Biochemist: The target is a bacterial YciI-like protein: MKYLLFYEPVEGILARSQPYMEPHREHIRRFHEQGKLLMIGGMEDVERNGAVAVFTTRESAEAFAKADPFIVNGTVGRWHVIEWHEILAP

The starting binder is a nanobody, numbered sequentially along its chain: QVQLVESGGALVQPGGSLRLSCAASGFTISKDVLRWYRQAPGKEREWVAGMAADDSYTSYEDSVKGRFTISRDDARNTVYLQMNSLKPEDTAVYYCNVAGGRDYWGQGTQVTVSS

Predicted structure:
Amino acid sequence: MKYLLFYEPVEGILARSQPYMEPHREHIRRFHEQGKLLMIGGMEDVERNGAVAVFTTRESAEAFAKADPFIVNGTVGRWHVIEWHEILAP
Amino acid sequence: QVQLVESGGALVQPGGSLRLSCAASGFTISKDVLRWYRQAPGKEREWVAGMAADDSYTSYEDSVKGRFTISRDDARNTVYLQMNSLKPEDTAVYYCNVAGGRDYWGQGTQVTVSS
């Protein structure tokens, strides 16, 4: 069982995020090194479709968003966490 | 019921100081990202300052760095914006905001910087 963190799409996010990209990357690296954040990416046409990250627990997904430079500086306004039941296909 | 109420806006002279307060009810600010925005006449609302839920990160818009300080008092469930060295271009309605699964806004407080 995994937890998906969605950052809701924001028009102009590519330009608006540039000043905060380095602190955001450091935030990602920290959570990934701790084994909390497994995967993160922007969807196709990120300004229309947003971004998603995969976490091992709901608590780590929420903690990530609540300290993310993109949330703190208003580059991203809204986020939500959904439980995800993976189906394994070896 | 979630509510944010800003106060402390006033008319001040250039170079003056104000402290804005935002009292929260219906949720606990120690668990949320806290932000201040402002909207000047005829302009879009713009981000001014923000603070991570765990106090690990604060950030300011370039034009207010060194003059404005965001803080919080968890015991009073209140967020503050200390504004020093105020300039006419700081004139705006100031809003506090809580970022989360739901986006909560106060109704704003007017700050006017004029001689």

Where do they meet?

Structural biologist: Mainly along the target's helical stretch from Lys66 to Asn73 and the loop after it. The binder's Val33, Trp47 and Tyr57 surround target Val72, while its Arg35 and Ala53 hydrogen-bond to the target backbone. All structures and outcomes here are computed, not measured.

Biochemist: What does the first round do, with Thr58 to Ile in CDR2 and Asp103 to Glu in CDR3?

Structural biologist: It comes out ahead in the prediction and becomes the baseline. Neither new side chain holds a contact, and Asp103's contact with target Arg78 goes. Binder Tyr57 gains target Pro23, but the cause of the improvement is unclear.

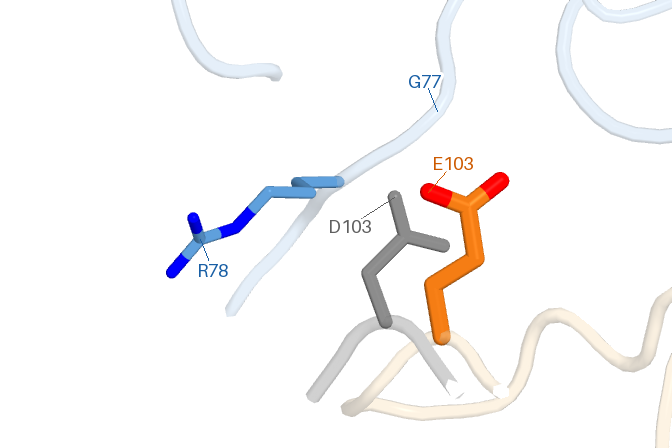
Asp103 to Glu near target Gly77 and Arg78, with the old side chain gray, the new orange and the target blue. Here and below, any dashes link polar atoms that lie close in one sampled model; the text follows the consensus of the predictions, so the two can differ.

Biochemist: Next, Lys31 to Asp in CDR1, Asp55 to Gly in CDR2 and Gly101 to Arg in CDR3?

Structural biologist: This scores above the baseline, and all three stay. Arg101 reaches target His80, and framework Trp47 gains target Tyr20. Position 31 keeps its backbone hydrogen bond to target Lys66, and removing a positive charge there may help. Position 55 makes no contact.

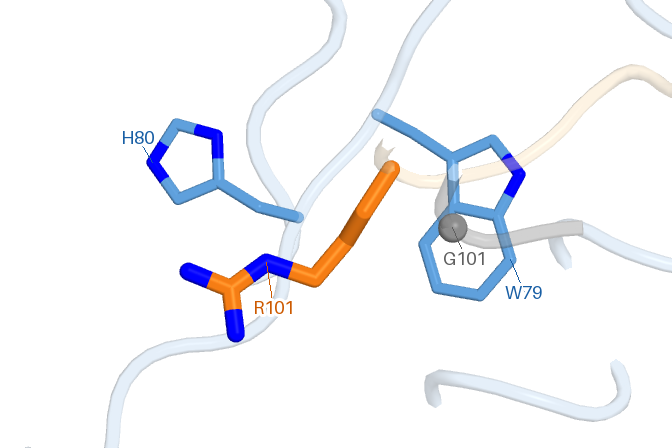
Gly101 to Arg beside target Trp79 and His80.

Biochemist: Arg35 to Asp in CDR1, with Tyr57 to Arg and Gly100 to Val?

Structural biologist: Far behind in the prediction, with no reliable binding arrangement. Aspartate cannot donate Arg35's hydrogen bonds to the backbone of target Ile71 and Val76, though any of the substitutions could be responsible.

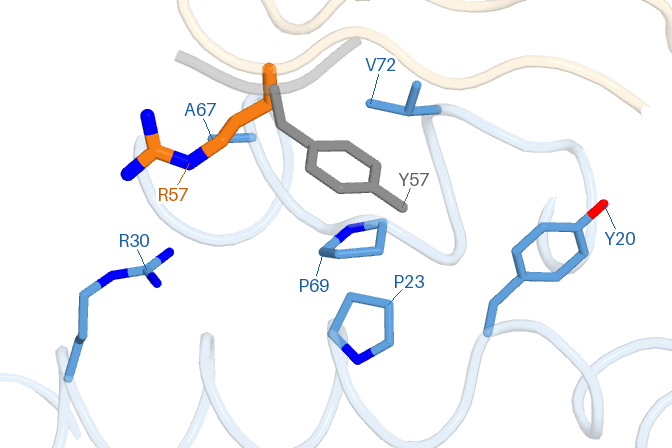
Tyr57 to Arg, overlaid on the earlier pose, near target Pro23, Pro69 and Val72.

Biochemist: And Tyr57 to Arg with Asp31 to Thr and Glu103 to Asp?

Structural biologist: That scores far below the baseline. Arg57 hydrogen-bonds to the backbone of target Ala67 and still meets Pro69, but loses Pro23 and Val72. This nonpolar patch probably suits a ring better. Thr31 retains the backbone bond.

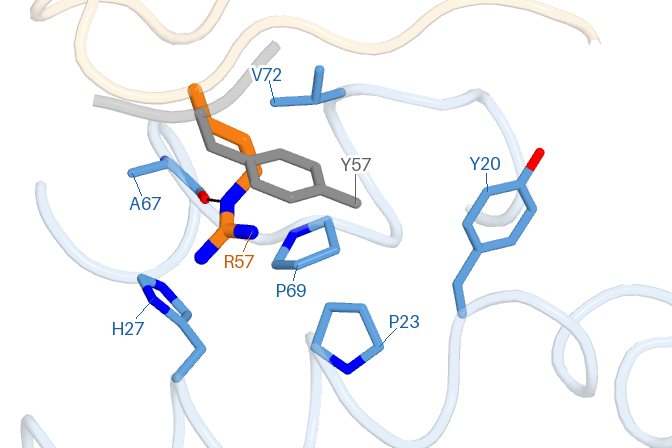
Tyr57 to Arg among target Pro23, Ala67, Pro69 and Val72.

Biochemist: Tyr57 to Ser, again with Glu103 to Asp?

Structural biologist: It also falls far behind. Little serine only grazes target Val72, leaving both prolines, and binder Trp47 loses target Tyr20. Position 103 skims target Arg78 either way, so the missing ring is the likelier cause.

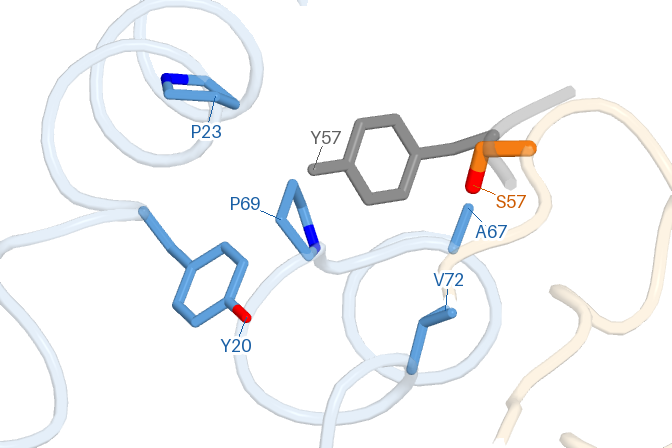
Tyr57 to Ser facing target Pro23, Pro69 and Val72.

Biochemist: What about Asp32 to Ser in CDR1 and Ala99 to Leu in CDR3?

Structural biologist: The pair comes out ahead and is carried forward. Leu99 rests against target Trp79, which alanine hardly reached, plausibly burying more nonpolar surface; Ser32 makes no lasting contact. Salt bridges appear from binder Asp31 to target Lys66 and binder Glu103 to target Arg78. Binder Arg35 now bonds to target Gly77's backbone, although the contacts with target Gly74 and Tyr20 go.

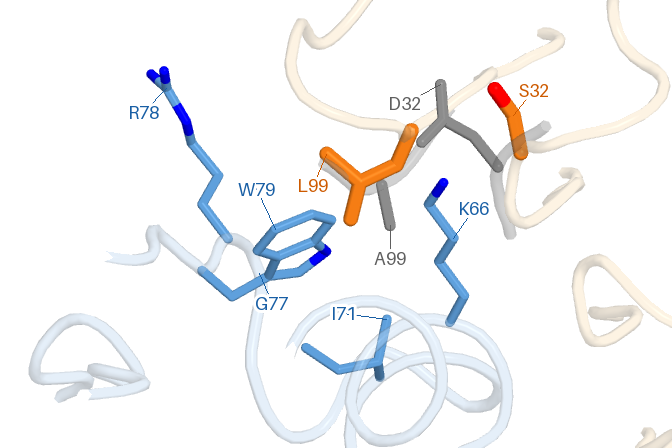
Ala99 to Leu and Asp32 to Ser near target Lys66 and Trp79.

Biochemist: Ser59 to Thr in CDR2, plus Arg101 to Tyr?

Structural biologist: This scores below the new baseline. Thr59 gains contact with target Asn73, but Tyr101 engages nothing. In the baseline, Arg101 forms a salt bridge with target Glu62, despite the target's positive Arg58 nearby; losing it may outweigh the gain.

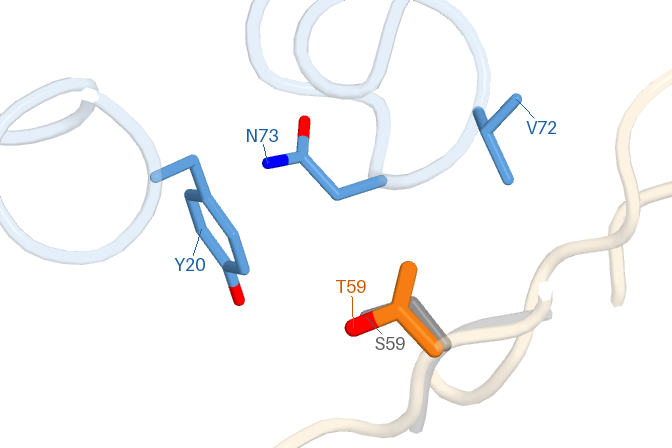
Ser59 to Thr near target Tyr20, Val72 and Asn73.

Biochemist: Ala52 to Asp in CDR2 and Gly100 to Lys in CDR3?

Structural biologist: They come out far behind. Asp52 still meets target Ala67, perhaps an awkward place for a charge, and Lys100 only brushes target Trp79. Binder Asp31 loses its backbone bond, and Glu103 its salt bridge.

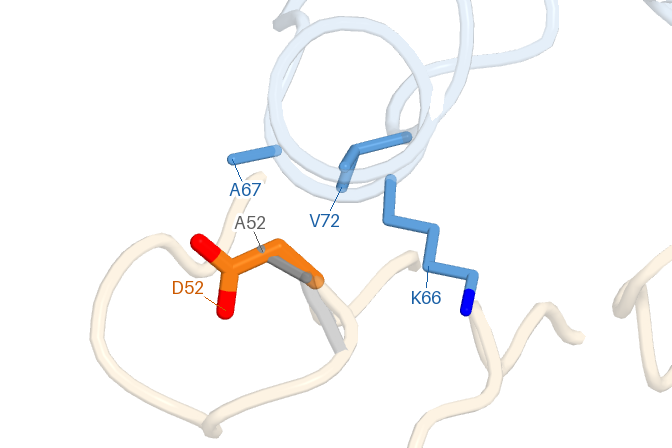
Ala52 to Asp beside target Lys66, Ala67 and Val72.

Biochemist: Tyr57 to Gln with Leu99 to Lys?

Structural biologist: The prediction puts it far behind. Gln57 and Lys99 add hydrogen bonds to the backbone of target Ala67 and Trp79 respectively, but target Pro23 is lost. Polar bonds apparently don't compensate for weaker hydrophobic packing.

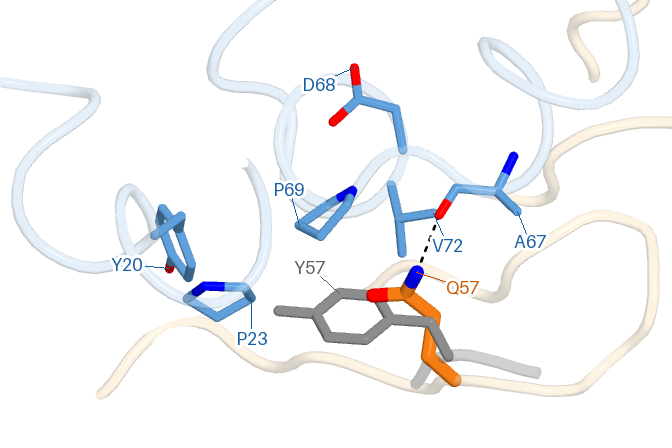
Tyr57 to Gln near target Pro23, Ala67, Pro69 and Val72.

Biochemist: Ser32 to Phe, Arg101 to Glu and Glu103 to Gln?

Structural biologist: That scores below the baseline. Glu101 touches target Trp79 but puts a like charge beside Glu62, and neutral Gln103 gives up the bridge to target Arg78. Phe32 finds no partner, and binder Asp31's bridge goes too. Poorer charge pairing is a likely explanation.

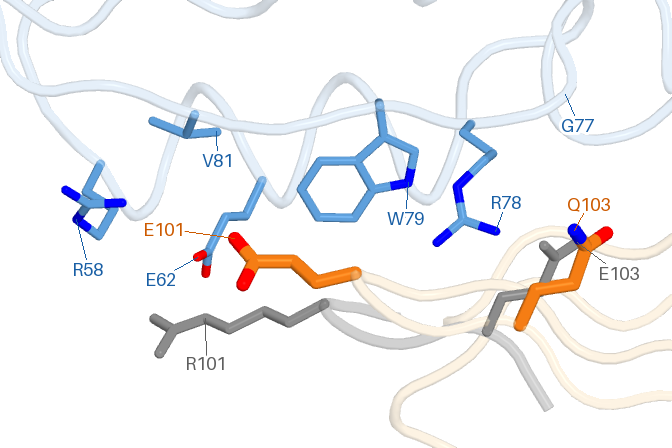
Arg101 to Glu and Glu103 to Gln near target Arg58, Glu62 and Arg78.

Biochemist: Gly50 to Ser in CDR2, and Gly100 to Tyr?

Structural biologist: Far below, and the complex cannot be modelled with confidence. The glycines lie at the edges of target Val72 and Trp79. Side chains might crowd the interface or constrain the backbone.

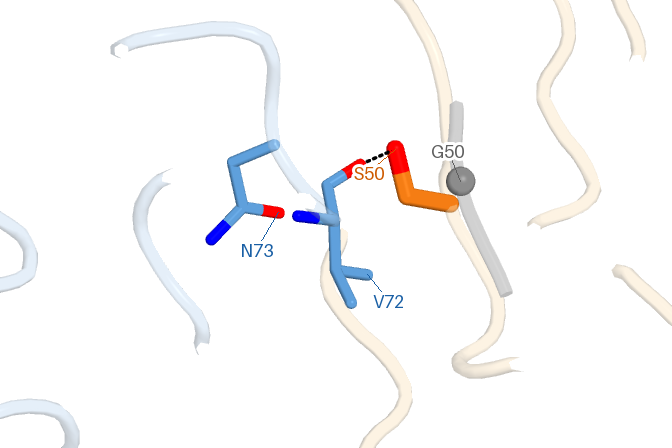
Gly50 to Ser near target Val72 and Asn73.

Biochemist: Within CDR1, Asp31 to Tyr and Arg35 to Leu?

Structural biologist: This lands far behind. Leu35 still meets target Val72 but cannot hydrogen-bond to Ile71 and Gly77, and Tyr31 forfeits the bridge to target Lys66. New bonds from binder Tyr57 and Ser59 to target Asn73 seem insufficient compensation.

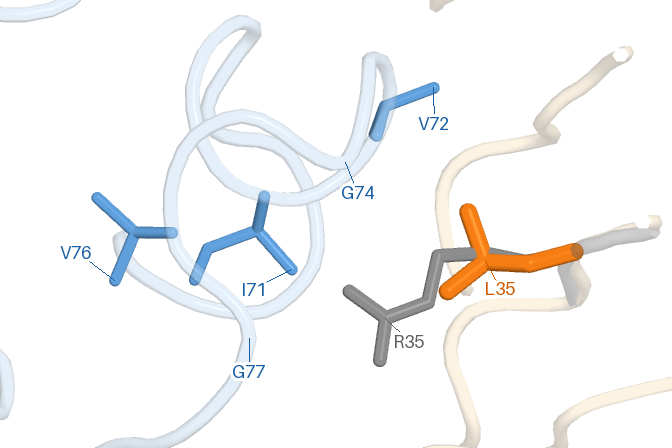
Arg35 to Leu beside target Ile71, Val72 and Gly77.

Biochemist: In CDR2, Ala52 to Thr and Tyr57 to Asp?

Structural biologist: It scores far below, without a dependable placement. Aspartate would bring charge to the nonpolar patch under Tyr57, and branched threonine might crowd target Ala67.

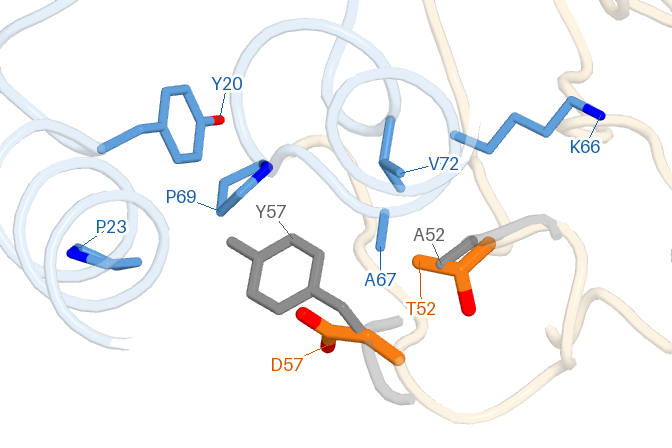
Ala52 to Thr and Tyr57 to Asp near target Ala67, Pro69 and Val72.

Biochemist: Arg35 to Val and Ser59 to Ile?

Structural biologist: They come out far behind, with the docking uncertain. Valine lacks arginine's reach and hydrogen-bond donors, while isoleucine adds bulk near target Asn73; their effects cannot be separated.

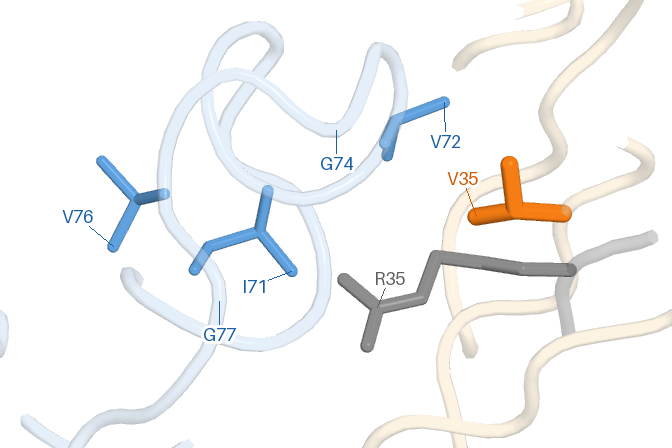
Arg35 to Val near target Ile71, Val72 and Gly77.

Biochemist: Tyr57 to His and Leu99 to Ile?

Structural biologist: This scores below the baseline, though less severely. His57 bonds to target Ala67's backbone and keeps Val72 but loses both prolines; Ile99 keeps target Trp79 and adds Arg78. The smaller ring may partly stand in for tyrosine.

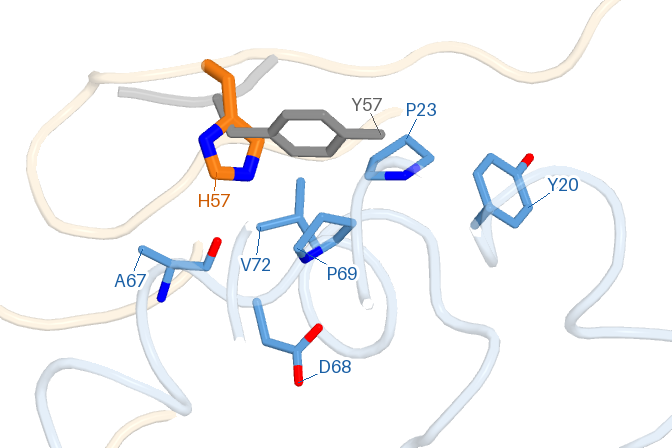
Tyr57 to His among target Pro23, Ala67, Pro69 and Val72.

Biochemist: Tyr57 to Pro, with Arg101 to Lys?

Structural biologist: Far behind, and no trustworthy arrangement emerges. Lysine preserves the charge, so suspicion falls on proline, which removes the aromatic surface and may distort CDR2.

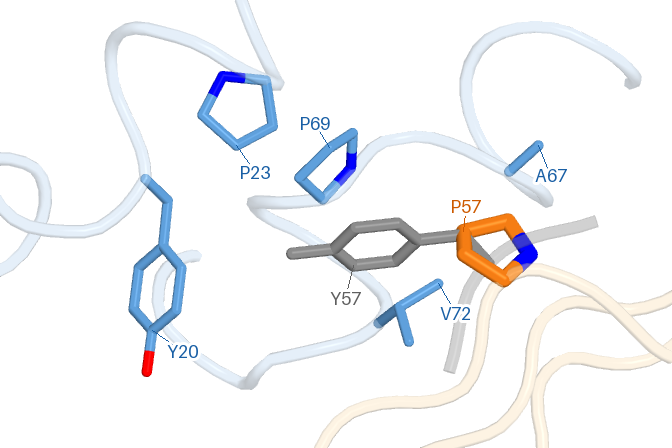
Tyr57 to Pro facing target Pro23, Pro69 and Val72.

Biochemist: Asp31 to Glu, Gly100 to Leu and Arg101 to Ser?

Structural biologist: The prediction places this far below the baseline. The bridges to target Lys66, Glu62 and Arg78 all disappear, as does binder Arg35's bond to target Gly77. Leu100 only skims target Trp79. Regaining target Tyr20 evidently doesn't offset the losses.

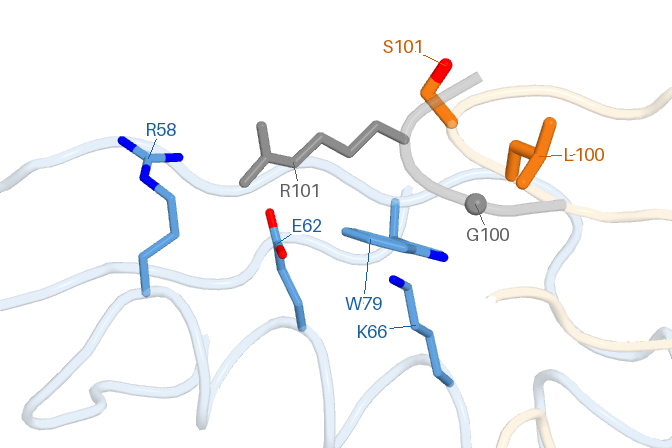
Arg101 to Ser and Gly100 to Leu near target Glu62 and Trp79.

Biochemist: Arg35 to Pro, Gly50 to Pro and Ser56 to Gly?

Structural biologist: It comes out far behind, with no credible complex. Arg35's hydrogen bonds cannot form, and prolines may disrupt the strands supporting the binding face. Ser56 had only grazed target Ala67.

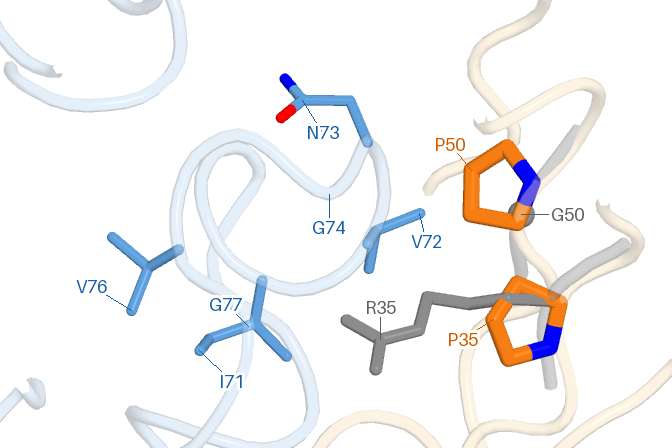
Arg35 to Pro and Gly50 to Pro, overlaid on the earlier pose, near target Ile71, Val72 and Gly77.

Biochemist: Which design is best overall?

Structural biologist: The sixth round's, carrying Lys31 to Asp, Asp32 to Ser, Asp55 to Gly, Thr58 to Ile, Ala99 to Leu, Gly101 to Arg and Asp103 to Glu. It scores far above the start, with a moderately confident predicted interface.

Its sequence is: QVQLVESGGALVQPGGSLRLSCAASGFTISDSVLRWYRQAPGKEREWVAGMAADGSYISYEDSVKGRFTISRDDARNTVYLQMNSLKPEDTAVYYCNVLGRREYWGQGTQVTVSS

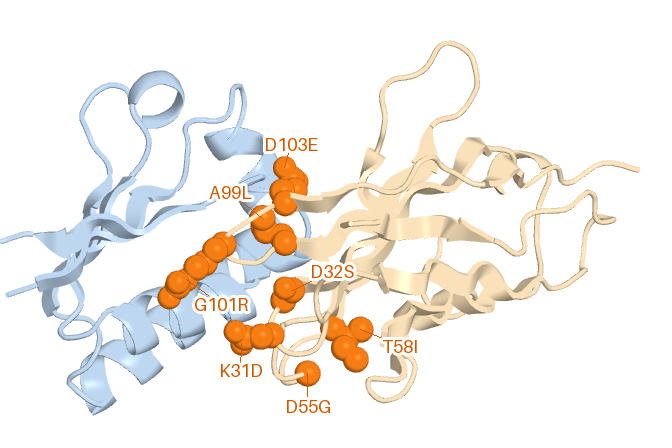
The final complex, target pale blue and binder pale orange, with side chains that differ from the start as orange spheres.

Biochemist: What does this target want from a binder?

Structural biologist: Substitutions always came in groups, so individual preferences are inferred. The predictions favor a hydrophobic core: binder Tyr57 over target Pro23, Pro69 and Val72, supported by Val33 and Trp47, with Leu99 against target Trp79. Binder Arg35 supplies long-reaching hydrogen-bond donors for the target backbone, and Ala53 pairs with the backbone of target Lys66. Around these, they favor complementary charges: binder Asp31, Arg101 and Glu103 opposite target Lys66, Glu62 and Arg78. They argue against replacing Arg35 or Tyr57, enlarging Gly50, Ala52 or Gly100, and trading nonpolar packing for extra hydrogen bonds.